# Design review: a nanobody against ScmD

The starting design was a nanobody (VHH) set across helices and strands of the SynChlorMet cassette protein ScmD from Methanomicrobiales.

Target sequence: MTNQISIPTPGSQISLREEFDDWALLFNPDTGKAVGLTPTGVTIWKSLNEGKDLNGIIAQIQDEYENLPDDLTEDIKNFLDQIVRLGYAQVR

Starting nanobody: QLQLVESGGGLVQAGGSLRLSCTASGRAYAMGWFRQGPGKEREFVALIDWISGSTYYADSVKGRFTISRDNAKNTLYLQMNSLKSEDTAVYYCAATGGFLSPESGNVYWGKGTRVTVSS

Modelled complex:
Amino acid sequence: MTNQISIPTPGSQISLREEFDDWALLFNPDTGKAVGLTPTGVTIWKSLNEGKDLNGIIAQIQDEYENLPDDLTEDIKNFLDQIVRLGYAQVR
Amino acid sequence: QLQLVESGGGLVQAGGSLRLSCTASGRAYAMGWFRQGPGKEREFVALIDWISGSTYYADSVKGRFTISRDNAKNTLYLQMNSLKSEDTAVYYCAATGGFLSPESGNVYWGKGTRVTVSS
Repeated sequence: MTNQISIPTPGSQISLREEFDDWALLFNPDTGKAVGLTPTGVTIWKSLNEGKDLNGIIAQIQDEYENLPDDLTEDIKNFLDQIVRLGYAQVR
Repeated sequence: QLQLVESGGGLVQAGGSLRLSCTASGRAYAMGWFRQGPGKEREFVALIDWISGSTYYADSVKGRFTISRDNAKNTLYLQMNSLKSEDTAVYYCAATGGFLSPESGNVYWGKGTRVTVSS
């Protein structure tokens, strides 16, 4: 269990622009860049804004969906790292 | 590694229909179809969130194409109706093991299946 990592904080300038059927864009007005999120990615993003830790994020996804890949925890961690590297969130 | 195998491409007259299939070797969080026409950049066609079933379409195909899935067979479909010559392309299945949309993130690609729409 490696669920004790630091959870990044969404940048206060970052907007979520929801599109059709819960697909969305993250937009950074400082860079003018955007990245698309799947509906599950939107769930994770909103959970970060609600202050959930990794276990809370995992639990929410598991409660809402079935048939999830075995590596869900690692995939969430990779996503969190990815949005930090892309400038949408910061560690602490 | 996730492997993707497309099928269903072929030659079809304008106004006709084709159904593409893509079988995945495992599960992904989202999948979709992209295409590359002659002399053009690869472009997104349709996306589906494998978890929720939510779909998203390029404007050029809305109302004509339908993306769907069969969870039991780990298979993605693209039903293409009212085909036009502009739809001629190699169609690629794509899947992500993450939560960025397939057009924005790291994806696994199939080898593609050719669709030719003749007049």

Numbering is sequential along each chain, not by an antibody scheme, and residues are the binder's unless assigned to the target. F99 sat among the target's helices, while S101 paired backbones with target G36. L47, D49 and Y56 gathered around target W23, and Y29, I51 and S52 lay along the target stretch from Y65 to D75.

All structures and binding effects described here were predicted by computation, not measured. Each step began from the best design so far.

## Target D75 and the acidic loop

Step 1 made the replacement G97->H, where glycine had only grazed target D75. The design ranked worse and was dropped. Histidine made no closer contact, and S101 lost a hydrogen bond to the backbone of target L37, perhaps because the binder's loop needed glycine's flexibility.

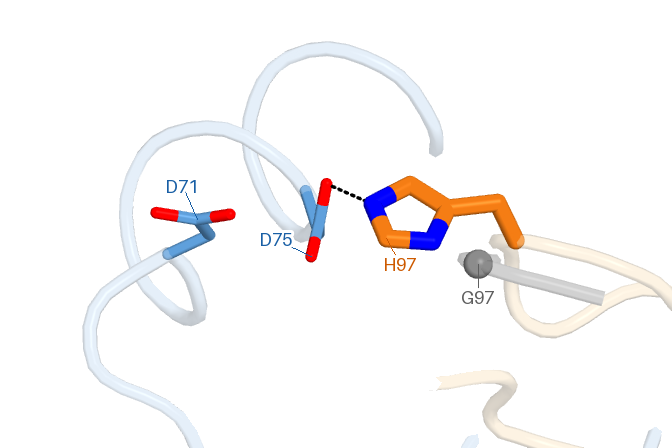
G97->H near target D71 and D75, with the old side chain gray, the new one orange and target residues blue. Here and below, any dashes link polar atoms that lie close in one sampled model; the text counts only contacts that most of the models share.

Step 2 combined S54->R/V107->A. Serine had brushed target D21, D22, W23 and P39; valine had no lasting contact. The pair was predicted to improve binding and was kept. R54 formed salt bridges with both aspartates, Y56 reached target F20, and A107 stayed off the interface. Charge pairing may have helped, but this step did not separate the replacements.

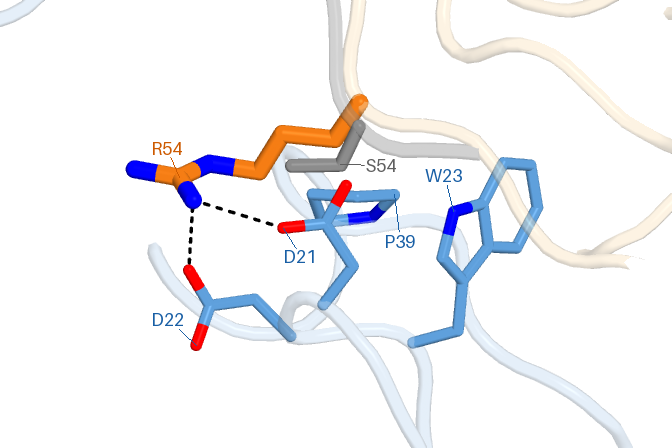
S54->R beside target D21, D22, W23 and P39.

Step 3 tried I51->F/R54->E, changing an isoleucine that lay against target Y65 and L68 along with the salt-bridging arginine. This was a poorer predicted binder and was set aside. F51 touched more of the target, but E54 put a negative charge near target D22. Repulsion, the bulkier ring or both could have been responsible.

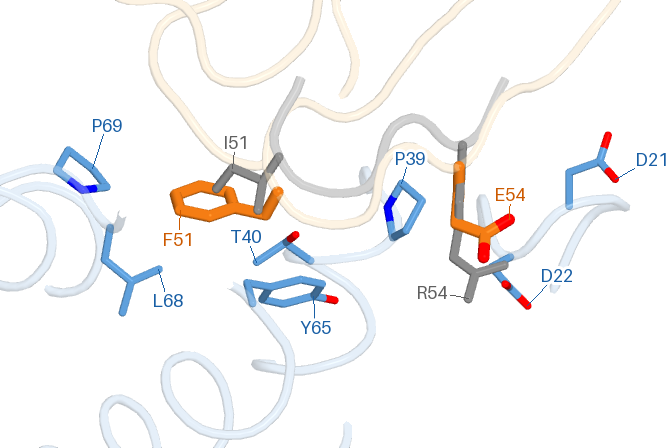
I51->F/R54->E with target D21, D22, P39, Y65 and L68.

## The target strand and neighboring helices

Step 4 introduced G98->N/S101->D/E103->R. G98 had no stable contact, S101 paired with target G36, and E103 skimmed that same glycine. The result ranked better and became the best design so far. N98 hydrogen-bonded to target Q82, D101 kept the backbone pairing while meeting target W23, and R103 found no steady partner. The added contacts plausibly helped, though no single replacement could be credited.

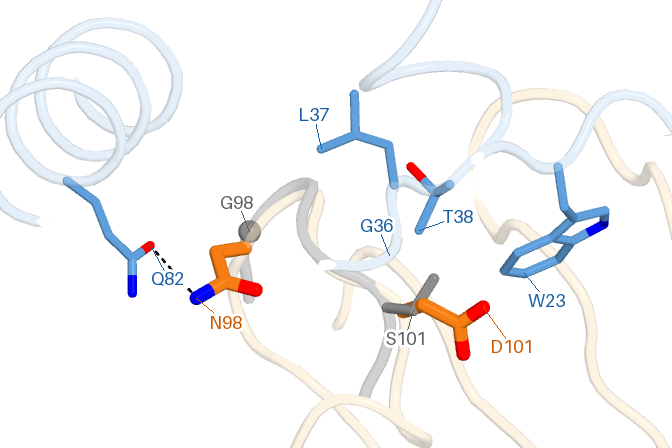
G98->N/S101->D with target W23, G36 and Q82.

In step 5, I51->T/L100->H altered two hydrophobic contacts: I51 with target T40, Y65 and P69, and L100 with target V35 and F79. The design ranked far worse and was discarded. Its position on the target could not be modelled reliably, so a penalty for putting polar groups at these sites remained a guess.

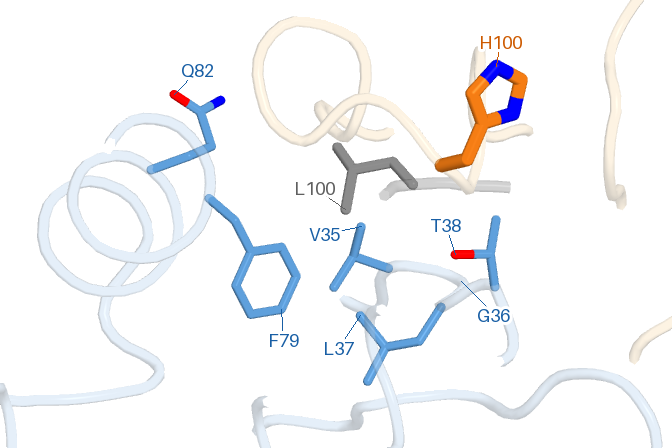
L100->H with target V35, F79 and Q82.

Step 6 applied Y29->W/L47->V/F99->I. Y29 had touched target P69 and hydrogen-bonded to target D75, L47 had rested on target W23, and F99 had filled the pocket between helices. The combination was predicted to impair binding and was not kept. V47 held its contact, but W29 lost the hydrogen bond and shifted toward the pocket, where I99 retained only target F79. Poorer pocket filling was a likely contributor.

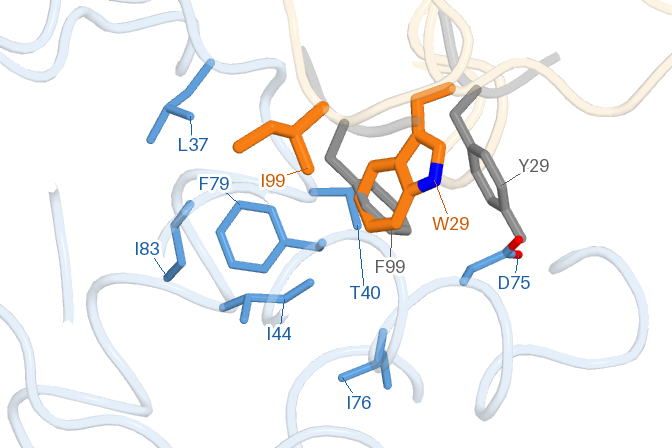
Y29->W/F99->I among target T40, I44, D75 and F79.

## The flanks of the pocket

Step 7 made the reversion R54->S, removing an arginine that now touched target P39 and formed a salt bridge with target D22. The ranking was essentially unchanged, and R54 stayed. Serine kept only the proline contact, suggesting that the salt bridge was worth little in this background.

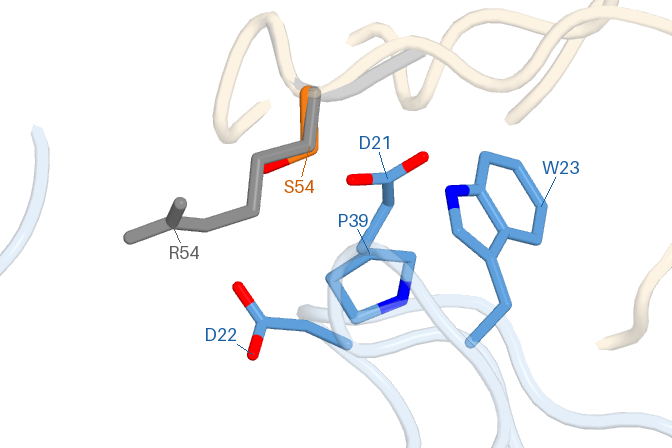
R54->S near target D21, D22, W23 and P39.

Step 8 brought in Y29->N/L100->I/S104->M. Y29 had lain on target P69 and D75, L100 on target V35 and F79, and S104 had hydrogen-bonded to the backbone of target G36. The variant ranked worse and was dropped. I100 kept leucine's partners, and M104 traded its hydrogen bond for wider packing. N29 still bonded to target D75 but lacked the ring's packing, one possible cause.

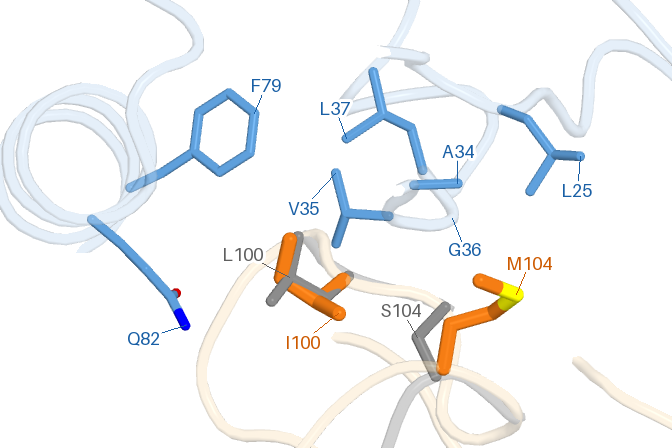
L100->I/S104->M with target L25, A34, V35, G36 and F79.

Step 9 tested S52->D/Y56->W/D101->E. S52 had touched target Y65, Y56 target D21 and W23, and D101 target W23 and G36. Predicted binding held about level, and nothing was carried forward. D52 and E101 preserved the earlier contacts and W56 remained on target W23, suggesting some latitude at these positions.

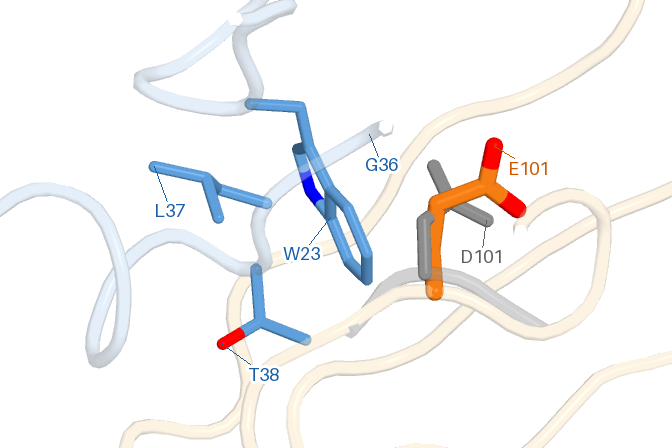
D101->E beside target W23, G36, L37 and T38.

## The pocket and the surface around target P39

Step 10 made F99->S alone. Phenylalanine had contacted target T40, G41, I44, L72, D75, I76 and F79, with its backbone hydrogen-bonded to target T38. This far poorer predicted binder was discarded. Serine preserved the backbone bonds but packed only against target F79, implying that the buried ring supplied much of this position's value.

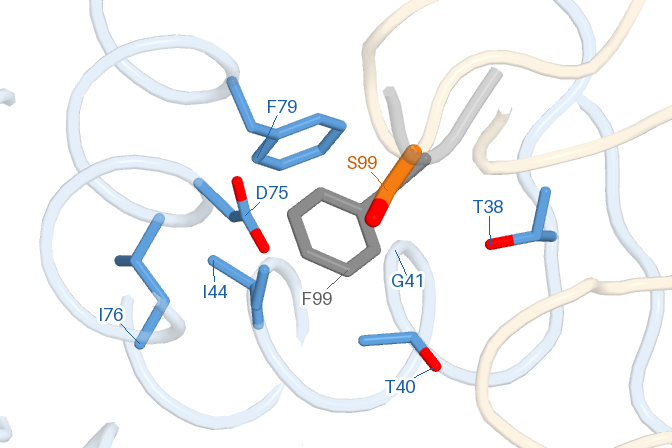
F99->S among target T38, T40, I44, I76 and F79.

Step 11 combined Y29->K/I48->L/R54->N. Y29 had contacted target P69 and D75, I48 had scarcely reached target W23, and R54 had paired with target D22. The design ranked worse and was set aside. K29 made a salt bridge with target D75 but left the proline, L48 remained peripheral, and N54 hydrogen-bonded to the acidic loop. The new charge pair may not have repaid the lost aromatic packing.

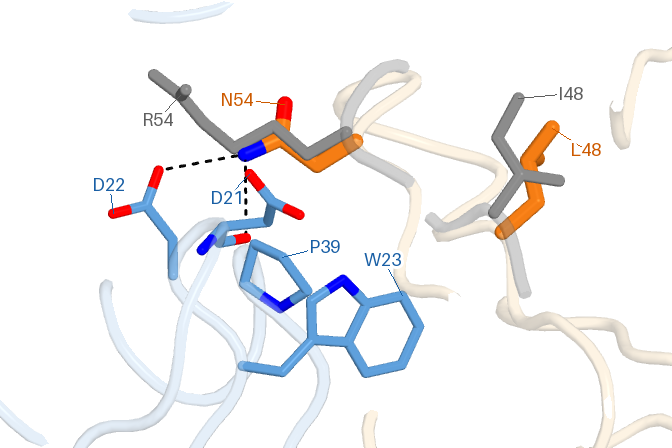
I48->L/R54->N with target D21, D22, W23 and P39.

Step 12, T55->A, changed a residue in only glancing contact with target D21 and W23. It ranked about the same, and T55 was retained. Alanine sat just as lightly, so the threonine side chain probably added little.

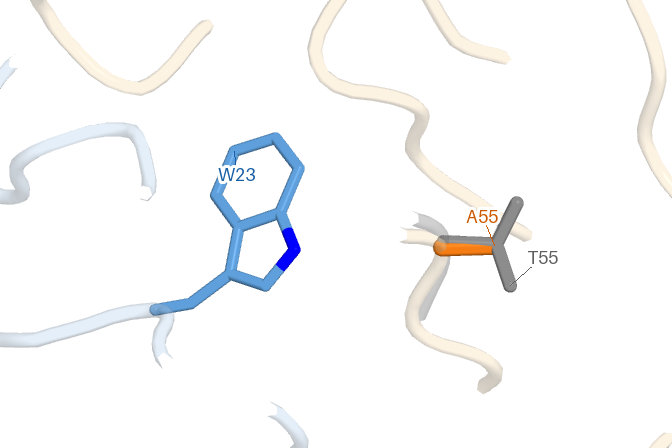
T55->A near target W23.

Step 13 paired D49->E/F99->Y. D49 had nestled against target W23, T38 and P39 and hydrogen-bonded to target T40, beside the pocket holding F99. The pair was predicted to impair binding and was dropped. E49 gained contacts and Y99 kept most of phenylalanine's, although I51 left target T40 and R54 no longer packed against target D22. These shifts did not clearly explain the result.

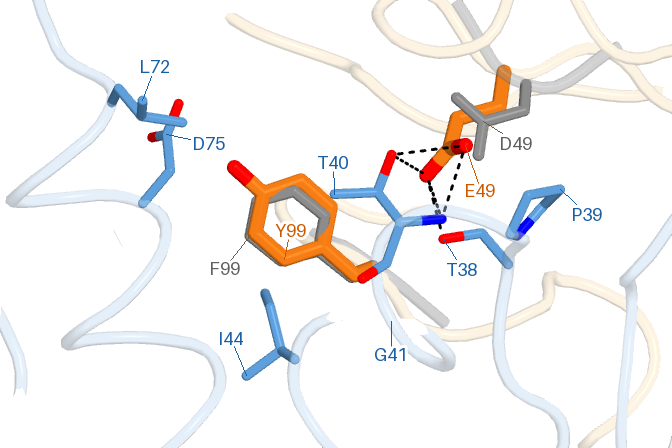
D49->E/F99->Y with target T38, P39, T40, I44 and L72.

## Around target P69 and T40

Step 14 introduced R27->Y, where arginine had touched target P69 and formed salt bridges with target D71 and D75. This was a better predicted binder and was carried forward. Tyrosine kept only the proline contact, while R54 and T55 regained bonds to target D21. The ring may have allowed a more favorable overall seating, since local contacts alone did not explain the gain.

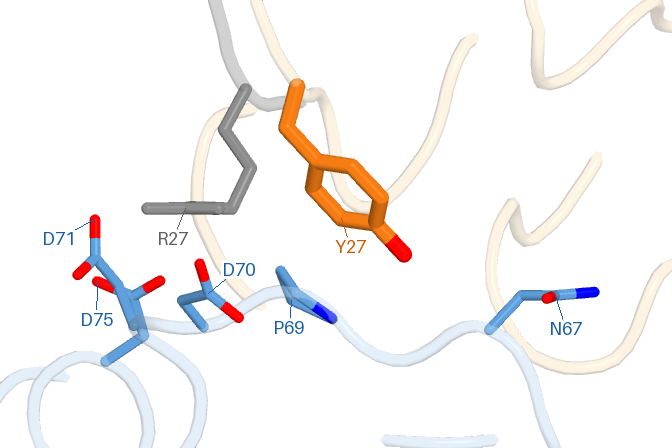
R27->Y near target P69, D71 and D75.

In step 15, D49->F replaced the aspartate that hydrogen-bonded to both backbone and side chain of target T40. The design ranked worse, so D49 stayed. Phenylalanine lay against target T38 and P39 but made neither bond, and L47 lost target W23. A carboxylate probably suited this spot because exposed backbone amides at the start of a helix favor an acceptor.

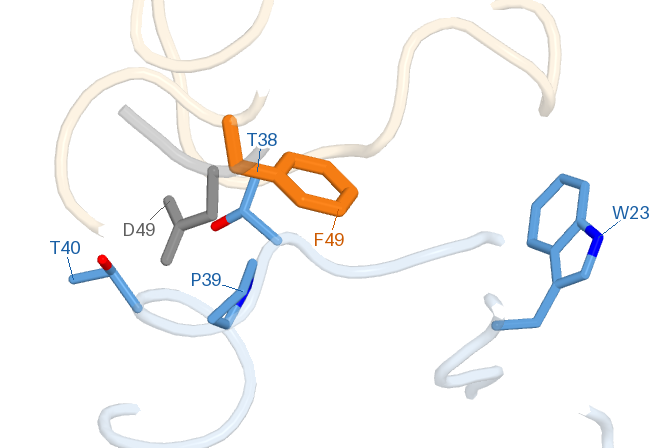
D49->F beside target W23, T38, P39 and T40.

Step 16 tried D49->A at the same partner of target T40. It was predicted to impair binding severely and was discarded. Alanine still touched target W23 and P39 but lost the hydrogen bonds and the contact with target T38, apparently offering neither the polarity nor the bulk to compensate.

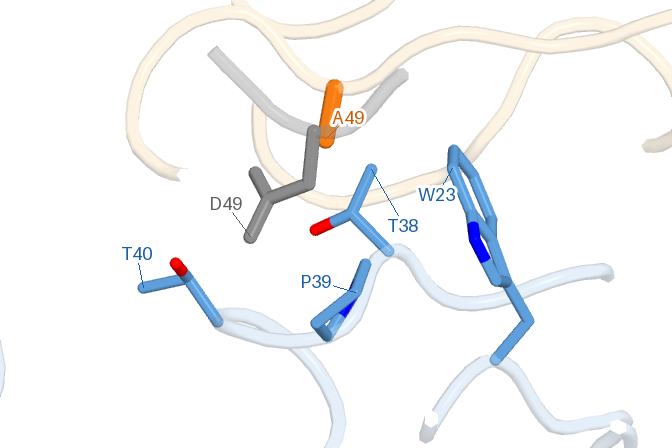
D49->A with target W23, T38, P39 and T40.

Step 17 applied Y27->N/Y29->H. Both tyrosines had rested on target P69, and Y29 also met target L72 and D75. The variant ranked worse and was not kept. N27 merely grazed target D70, while H29 kept the hydrogen bond to target D75 but lost target L72. Thinner packing along this stretch was a plausible cause.

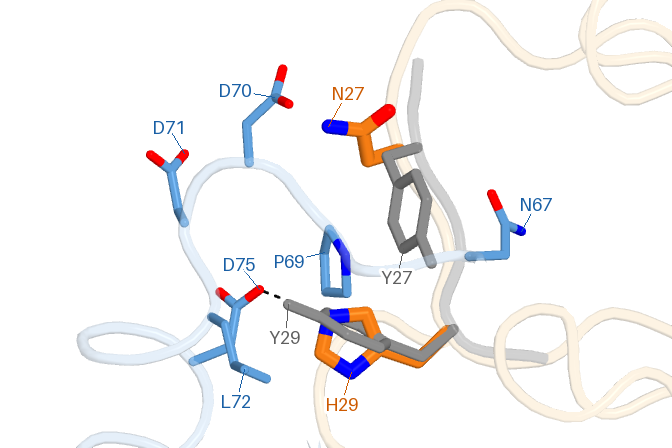
Y27->N/Y29->H with target P69, D70, L72 and D75.

## The whole interface

The best design overall came from step 14 and carried R27->Y/S54->R/G98->N/S101->D/E103->R/V107->A. It ranked far better than the start, with a confidently predicted interface.

Final nanobody: QLQLVESGGGLVQAGGSLRLSCTASGYAYAMGWFRQGPGKEREFVALIDWISGRTYYADSVKGRFTISRDNAKNTLYLQMNSLKSEDTAVYYCAATGNFLDPRSGNAYWGKGTRVTVSS

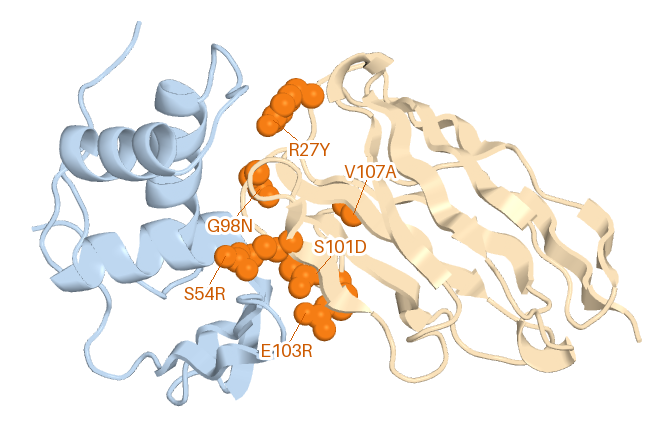
The final complex, with the target pale blue, the binder pale orange and side chains that differ from the start as orange spheres.

The predictions favored two anchors above all: phenylalanine at binder position 99, filling the pocket lined by target I44, I76 and F79, and aspartate at 49, hydrogen-bonding to target T40. Single replacements also supported tyrosine over arginine at 27 and glycine over histidine at 97.

Combined replacements gave less direct support for tyrosine at 29, hydrophobic I51 and L100, and asparagine at 98 facing target Q82. Position 101 kept its backbone pairing with target G36 with every side chain tried, and positions 52, 54, 55 and 56 allowed some variation.

The predictions argued most clearly against shrinking either anchor or making position 49 nonpolar. More tentatively, they disfavored polar residues at 51 and 100 together, and an acid at 54 beside target D22. Despite the target's acidic surface, salt bridges were an unreliable guide to predicted binding, which more often followed aromatic packing and well-placed hydrogen bonds.